# Fitting a nanobody to an ASCH domain surface

The nanobody in this example covers a chemically mixed surface on an ASCH domain-containing protein from an unclassified Amycolatopsis. Target F23, I28 and Y67 form a hydrophobic patch, target D70, D72, E73 and E78 make an acidic stretch, and target R117 presents a positive charge from another loop.

Target sequence: MAALLLADQPVLALTVRPPWSQFLAAGIKRVENRTWEPPRGWRGRLVIHAGVRLDYRGFWFGARLGYRVDEDEVARGEYLAVADLADVHRPGPDCVADCAGWGEADCFHWVLSGTRRITSVEGRGRQKLFVPPPDVRELALAA

Starting nanobody: QVQLQESGGGLVQPGGSLRLSCAASGTTNILDNMGWYRQAPGKERELVASIRYNGRAKYAESVEGRFTISRDNVKNTLYLQMNSLKPEDTAMYYCRDQLTNSWGQGTQVTVSS

This is the structural model for those sequences.
Amino acid sequence: MAALLLADQPVLALTVRPPWSQFLAAGIKRVENRTWEPPRGWRGRLVIHAGVRLDYRGFWFGARLGYRVDEDEVARGEYLAVADLADVHRPGPDCVADCAGWGEADCFHWVLSGTRRITSVEGRGRQKLFVPPPDVRELALAA
Amino acid sequence: QVQLQESGGGLVQPGGSLRLSCAASGTTNILDNMGWYRQAPGKERELVASIRYNGRAKYAESVEGRFTISRDNVKNTLYLQMNSLKPEDTAMYYCRDQLTNSWGQGTQVTVSS
């Protein structure tokens, strides 16, 4: 059986801690911050997965921007949305307008576009980039 | 921004039914957790029901079994079907979008003999 290379996949998933996952799924957050970049420069459809652990800094950050998410109501352990990952860069001349509001100074900026909701699917996530479950992959391809 | 407009309130006898609607416009792709709240005179606004994009709903104990929240993600419309209405359900009913903390202007429901 041939090994499956992540860089060859049209769809990958990323687990994001709520409420950051909710902001991404809503399309108001279009820059994701990671200290790492996709393997072999992967670009494609990125499925947003809401992890189970909250990041309370995100609630405060969102509130400063006028957004509210009740921690008792936020999606957890759930695949929410798909976006197109077209650009990854470090802070600098490649930054776009969304980087000023959402980008962090010591991270790669993953720039997302075309975010749309999918039928939500409960499930566990993984660290880093991973191949989503087949039903989620089909939803992401159809989106 | 998101604009919310409620409708469907009115005067009804005890035991009657009403269906509230909340039409959302503007940036509607942000609509996930939405809810109906109510406020009776002299009381604080309270959650009646909420529903997520995936259809999962929660209800206040006082309305469970009598009220049904639903949503149409194509029309961006939130509904509240209220059956077996009681005088204690009399209140101004508000639609809310959680993410933006946007509220409609409300629709009055009055239940009296």

All structures and effects described here come from computation, and none has been measured in the laboratory. Numbering is sequential along each chain, with no antibody scheme, and residues belong to the nanobody unless marked as the target's. Each variant is compared with the parent sequence, the best design up to that point.

## The CDR1 and CDR2 loops

With N54->G in CDR2, computed binding goes down sharply. In the parent sequence, N54 hydrogen bonds to target E78 and rests against target S120. The variant has no reliable placement on the target, possibly because glycine removes the amide and loosens the loop.

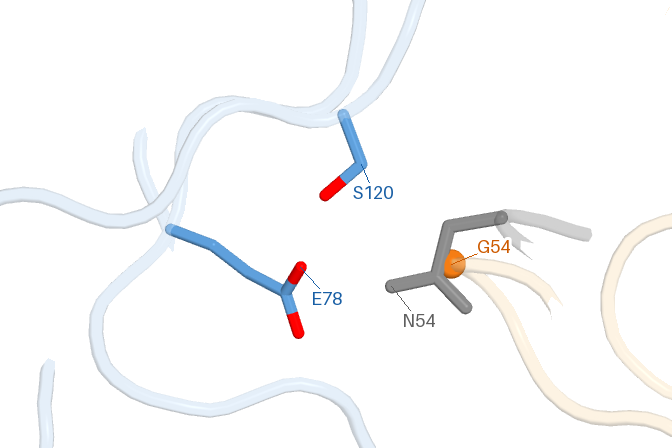
N54->G near target E78 and S120, with the old side chain in gray, the new residue in orange and target residues in blue. Here and below, any dashes link polar atoms that lie close in one sampled model; the text counts only contacts that most of the models share.

The combination of D32->S in CDR1 with S50->D and R56->A in CDR2 is computed to be highly unfavorable. D32 normally hydrogen bonds to target Q22 and forms a salt bridge with target R117, while R56 pairs with target E122. Both charges are removed, and a new acid appears near target E73. Any of these could explain why no convincing complex emerges.

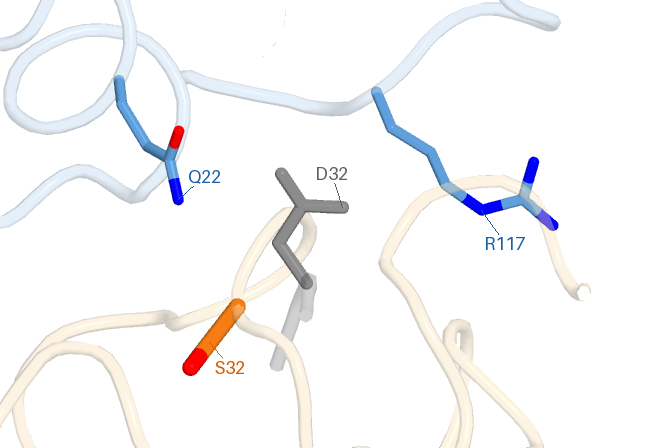
D32->S beside target Q22 and R117.

For I30->A, L31->I and N33->H, all in CDR1, the predicted effect is neutral. A30 keeps only a trace of the contact with target A26, and I31 grazes target R117. H33 lies against target E73 where asparagine hydrogen bonded to its backbone. The salt bridge from R56 to target E122 also disappears, which suggests it is dispensable. The parent sequence is retained.

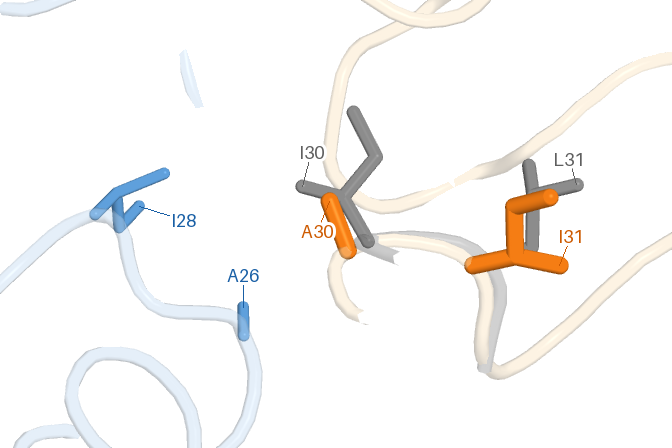
I30->A and L31->I with target A26 and I28.

## CDR3 and the target's hydrophobic and acidic patches

A variant carrying Q98->T and L99->N is expected to be a much weaker binder. In the parent's CDR3, Q98 hydrogen bonds to both the side chain and backbone of target D70, and L99 nestles among target F23, I28 and Y67. The variant's position is uncertain, but threonine may be too short to reach, and asparagine too polar for the patch.

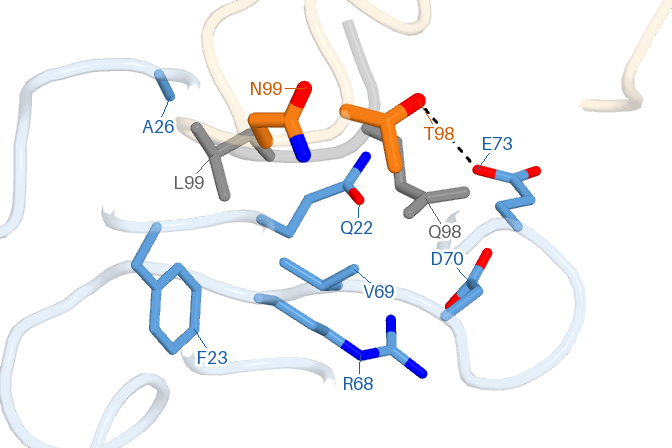
Q98->T and L99->N among target F23, A26, R68, V69 and D70.

Pairing R52->N in CDR2 with N101->G in CDR3 has a strongly negative predicted effect. R52 only skims target E73, V74, A75 and E78, while N101 leans on target R68. These modest contacts do not readily explain so large an effect, and the variant offers no dependable structure to inspect.

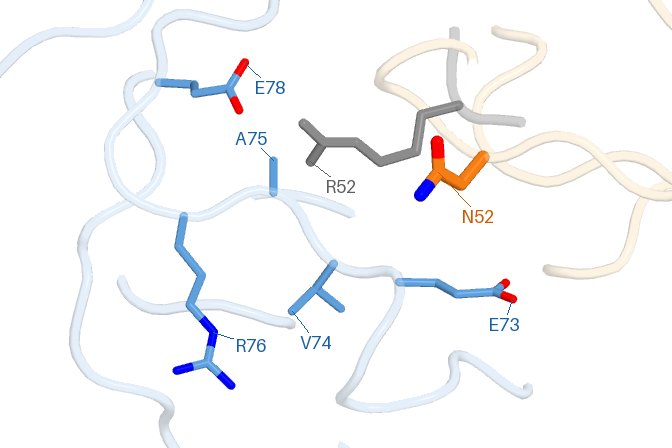
R52->N near target E73, V74, A75 and E78.

The single change L99->A is computed to be very unfavorable. Leucine covers the hydrophobic patch while its backbone hydrogen bonds to that of target R68; with alanine, no binding mode is well defined. Alanine could in principle make the same backbone bond, so the likely loss is the buried nonpolar surface. The starting design remains the parent sequence.

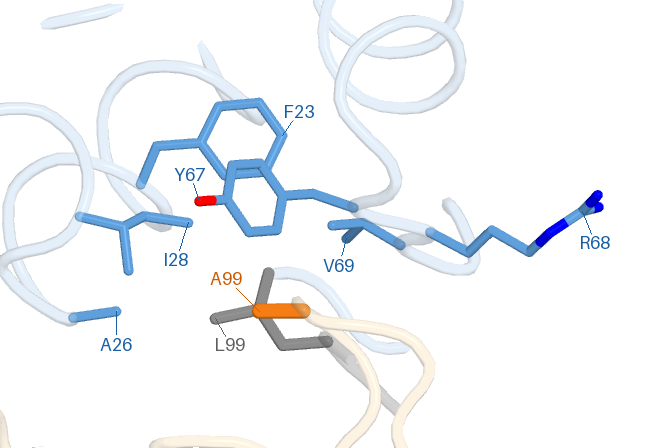
L99->A with target F23, I28, Y67 and R68.

## CDR2 beside target R117 and S120

With Y53->D in CDR2 and R96->M in CDR3, computed binding goes up, and both changes enter the parent sequence. Where tyrosine lay against target R117, D53 forms a salt bridge with it and hydrogen bonds to the side chain and backbone of target S120. M96 gives up a salt bridge to target D70 and just brushes target R68.

Elsewhere, N29 gains hydrogen bonds to the backbones of target A25 and R117, while I30 leaves target A26 and R56 loses target E122. The new polar contacts may outweigh the losses, but neither change can be credited alone.

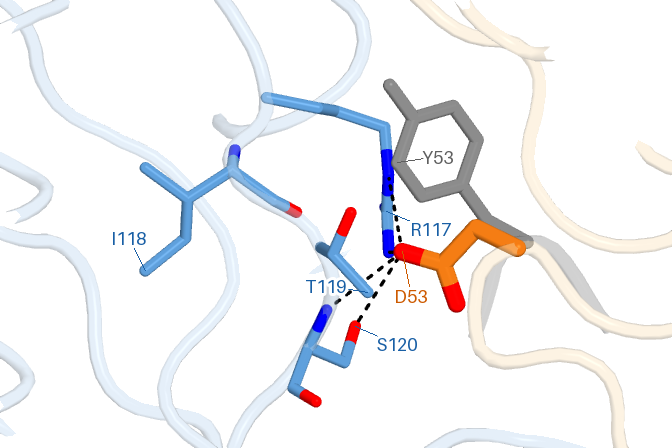
Y53->D beside target R117, I118, T119 and S120.

Introducing R52->N, D53->N and Q98->Y is expected to give a far weaker binder. In the new parent sequence, R52 pairs with target E78, D53 pairs with target R117, and Q98 hydrogen bonds to target E73. Neutral amides cannot keep those salt bridges, and tyrosine may crowd the glutamine's site. Without a trustworthy model of the variant, both explanations are tentative.

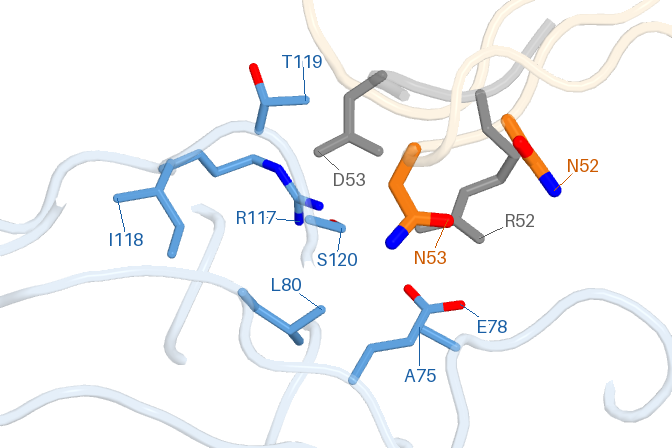
R52->N and D53->N superimposed on the parent's pose, with target E78, R117 and S120.

The predicted effect of I30->Y, R52->N and T100->D is strongly negative. Beforehand, I30 sits against target R117 and T100 lightly touches target G66 and Y67; afterward, the nanobody cannot be placed with confidence. Every variant containing R52->N has fared badly, which casts suspicion on that short polar side chain, although it never appears alone.

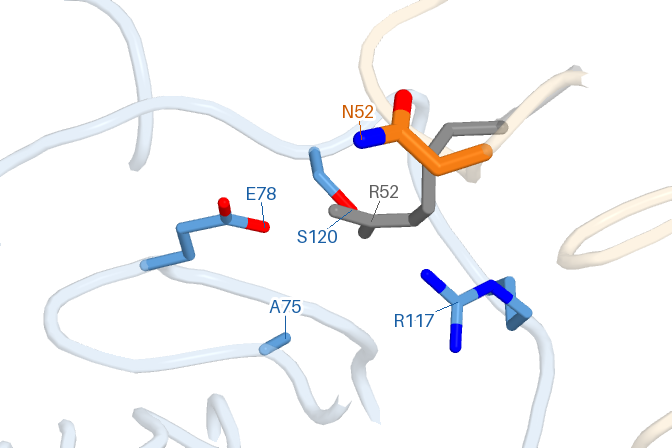
R52->N overlaid on the parent's pose, near target A75, E78, R117 and S120.

When D53->Y accompanies Q98->Y, computed binding goes down steeply. The first change removes the carboxylate that engages target R117 and S120. The second puts a bulky ring where glutamine contacts target R68 and E73. No clear bound arrangement results, and this variant cannot separate the two effects.

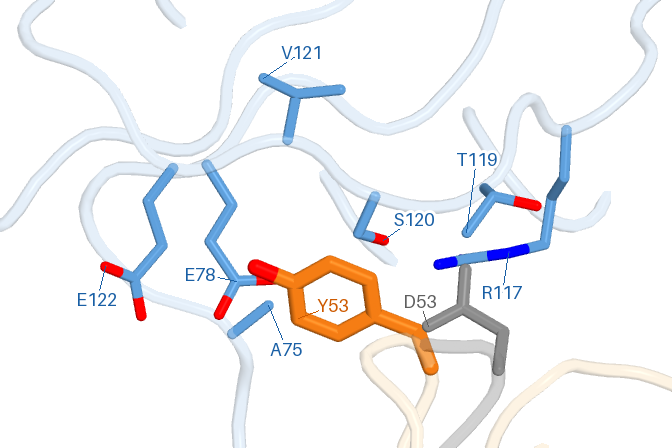
D53->Y laid onto the parent's pose, with target E78, R117 and S120.

## The loops facing target E73 and R117

N33->V in CDR1 is computed to be favorable and is carried forward. Valine trades a hydrogen bond to target E73 for close packing against it, and S50 now supplies a hydrogen bond to that glutamate. I30 gains contact with target I118, while R52 settles against target A75, no longer close to the like charge of target R117. A small nonpolar side chain apparently lets its neighbors fit better without leaving the acid unpartnered.

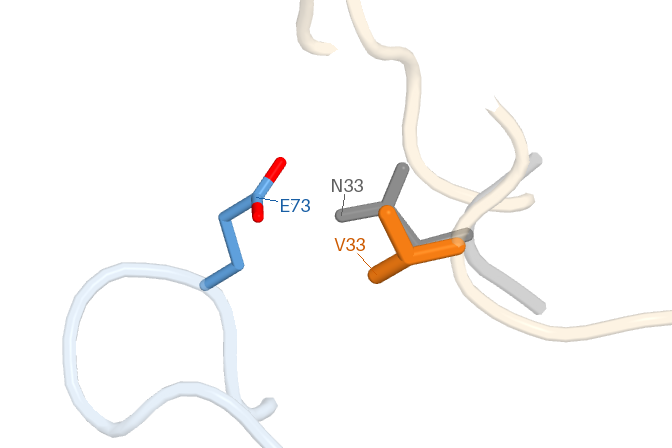
N33->V beside target E73.

I30->T leaves computed binding essentially unchanged, so the parent sequence keeps isoleucine. Threonine holds the contact with target R117 but not with target I118, and D53 loses its hydrogen bonds to target S120. Those bonds may therefore contribute less than their appearance suggests.

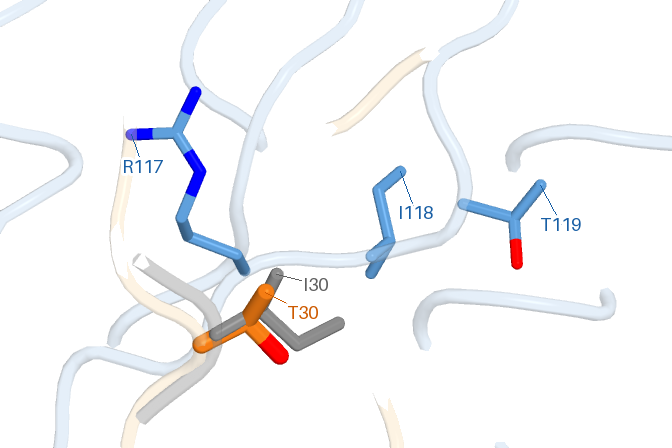
I30->T with target R117, I118 and T119.

The variant with D32->R and N54->R is expected to be a much weaker binder. In the parent sequence, D32 still engages target Q22 and R117, whereas N54 now only grazes target E78, T119 and S120. Reversing the charge beside target R117 is a plausible reason that no credible complex is found, though the bulk of R54 could also interfere.

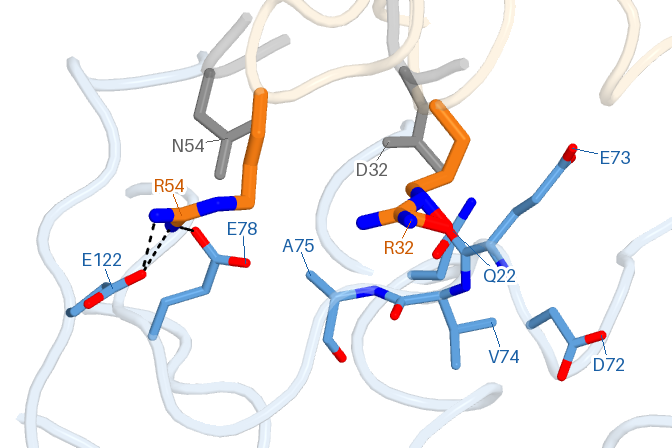
D32->R and N54->R with target Q22, E73, E78 and E122.

For I30->T, R52->M and D53->Y together, the predicted effect is positive, and this variant becomes the parent sequence. T30 now meets target I28. M52 lies along target E73, V74 and A75, giving up the salt bridge to target E78, which takes a hydrogen bond from N54 instead. Y53 replaces the aspartate's polar contacts with packing against target R117, and the L31 backbone gains a hydrogen bond to that arginine.

Methionine keeps much of arginine's reach and may suit the nonpolar target V74 and A75 in a way asparagine cannot, but its contribution is not isolated. The acceptance of Y53 also points to Q98->Y as the likelier problem in their earlier pairing, though the surrounding sequence differs.

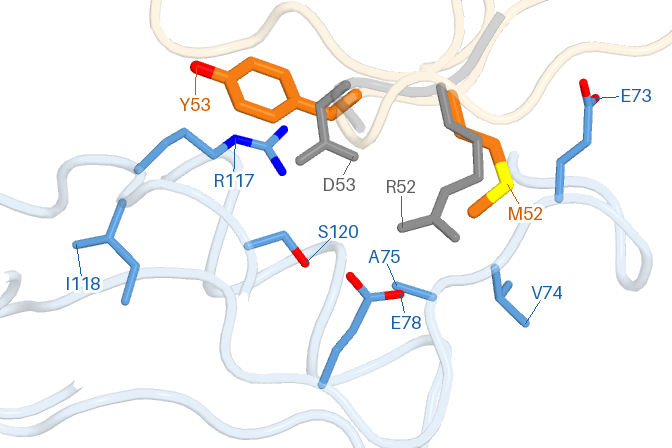
R52->M and D53->Y among target E73, V74, A75, E78 and R117.

With T30->I, M52->R and Q98->K, computed binding goes down, and the parent sequence stands. I30 touches target I28 just as threonine does. R52 keeps the contact with target E73 but loses target V74 and A75. K98 replaces glancing contacts with packing against target R68 and salt bridges to target D70 and E73. These ion pairs may not repay the lost packing and the cost of drawing charges out of water.

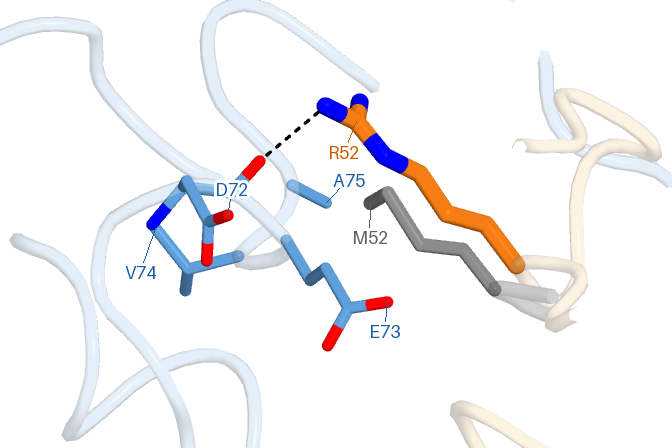
M52->R beside target D72, E73, V74 and A75.

## The whole interface

The best design differs from the start by I30->T, N33->V, R52->M and R96->M, with position 53 back at tyrosine. It is expected to be a much stronger binder than the starting nanobody, and its interface is modelled with confidence.

Final nanobody: QVQLQESGGGLVQPGGSLRLSCAASGTTNTLDVMGWYRQAPGKERELVASIMYNGRAKYAESVEGRFTISRDNVKNTLYLQMNSLKPEDTAMYYCMDQLTNSWGQGTQVTVSS

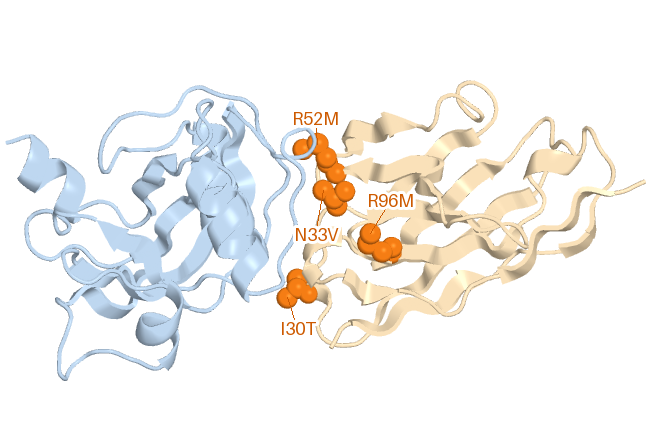
The final complex, with the target in pale blue, the nanobody in pale orange and the side chains that differ from the start as orange spheres.

The predictions favor a sizable hydrophobic side chain at position 99, here leucine, on target F23, I28 and Y67. They also favor valine at 33 against target E73, and asparagine over glycine at 54, near target E78. Single changes support these three preferences.

Evidence from combined changes suggests keeping an acid at 32 for target Q22 and R117, and a long nonpolar side chain at 52 along target E73, V74 and A75. S50 and K58 give target E73 its polar partners in the final model. Position 53 can meet target R117 with either aspartate or tyrosine, depending on its neighbors, and position 30 accepts isoleucine or threonine.

The predictions argue against shrinking L99 to alanine or N54 to glycine and, less directly, against asparagine at 52, tyrosine at 98 and a positive charge at 32. Although this surface carries many charges, they favor close packing supported by well-placed polar contacts over simply adding salt bridges.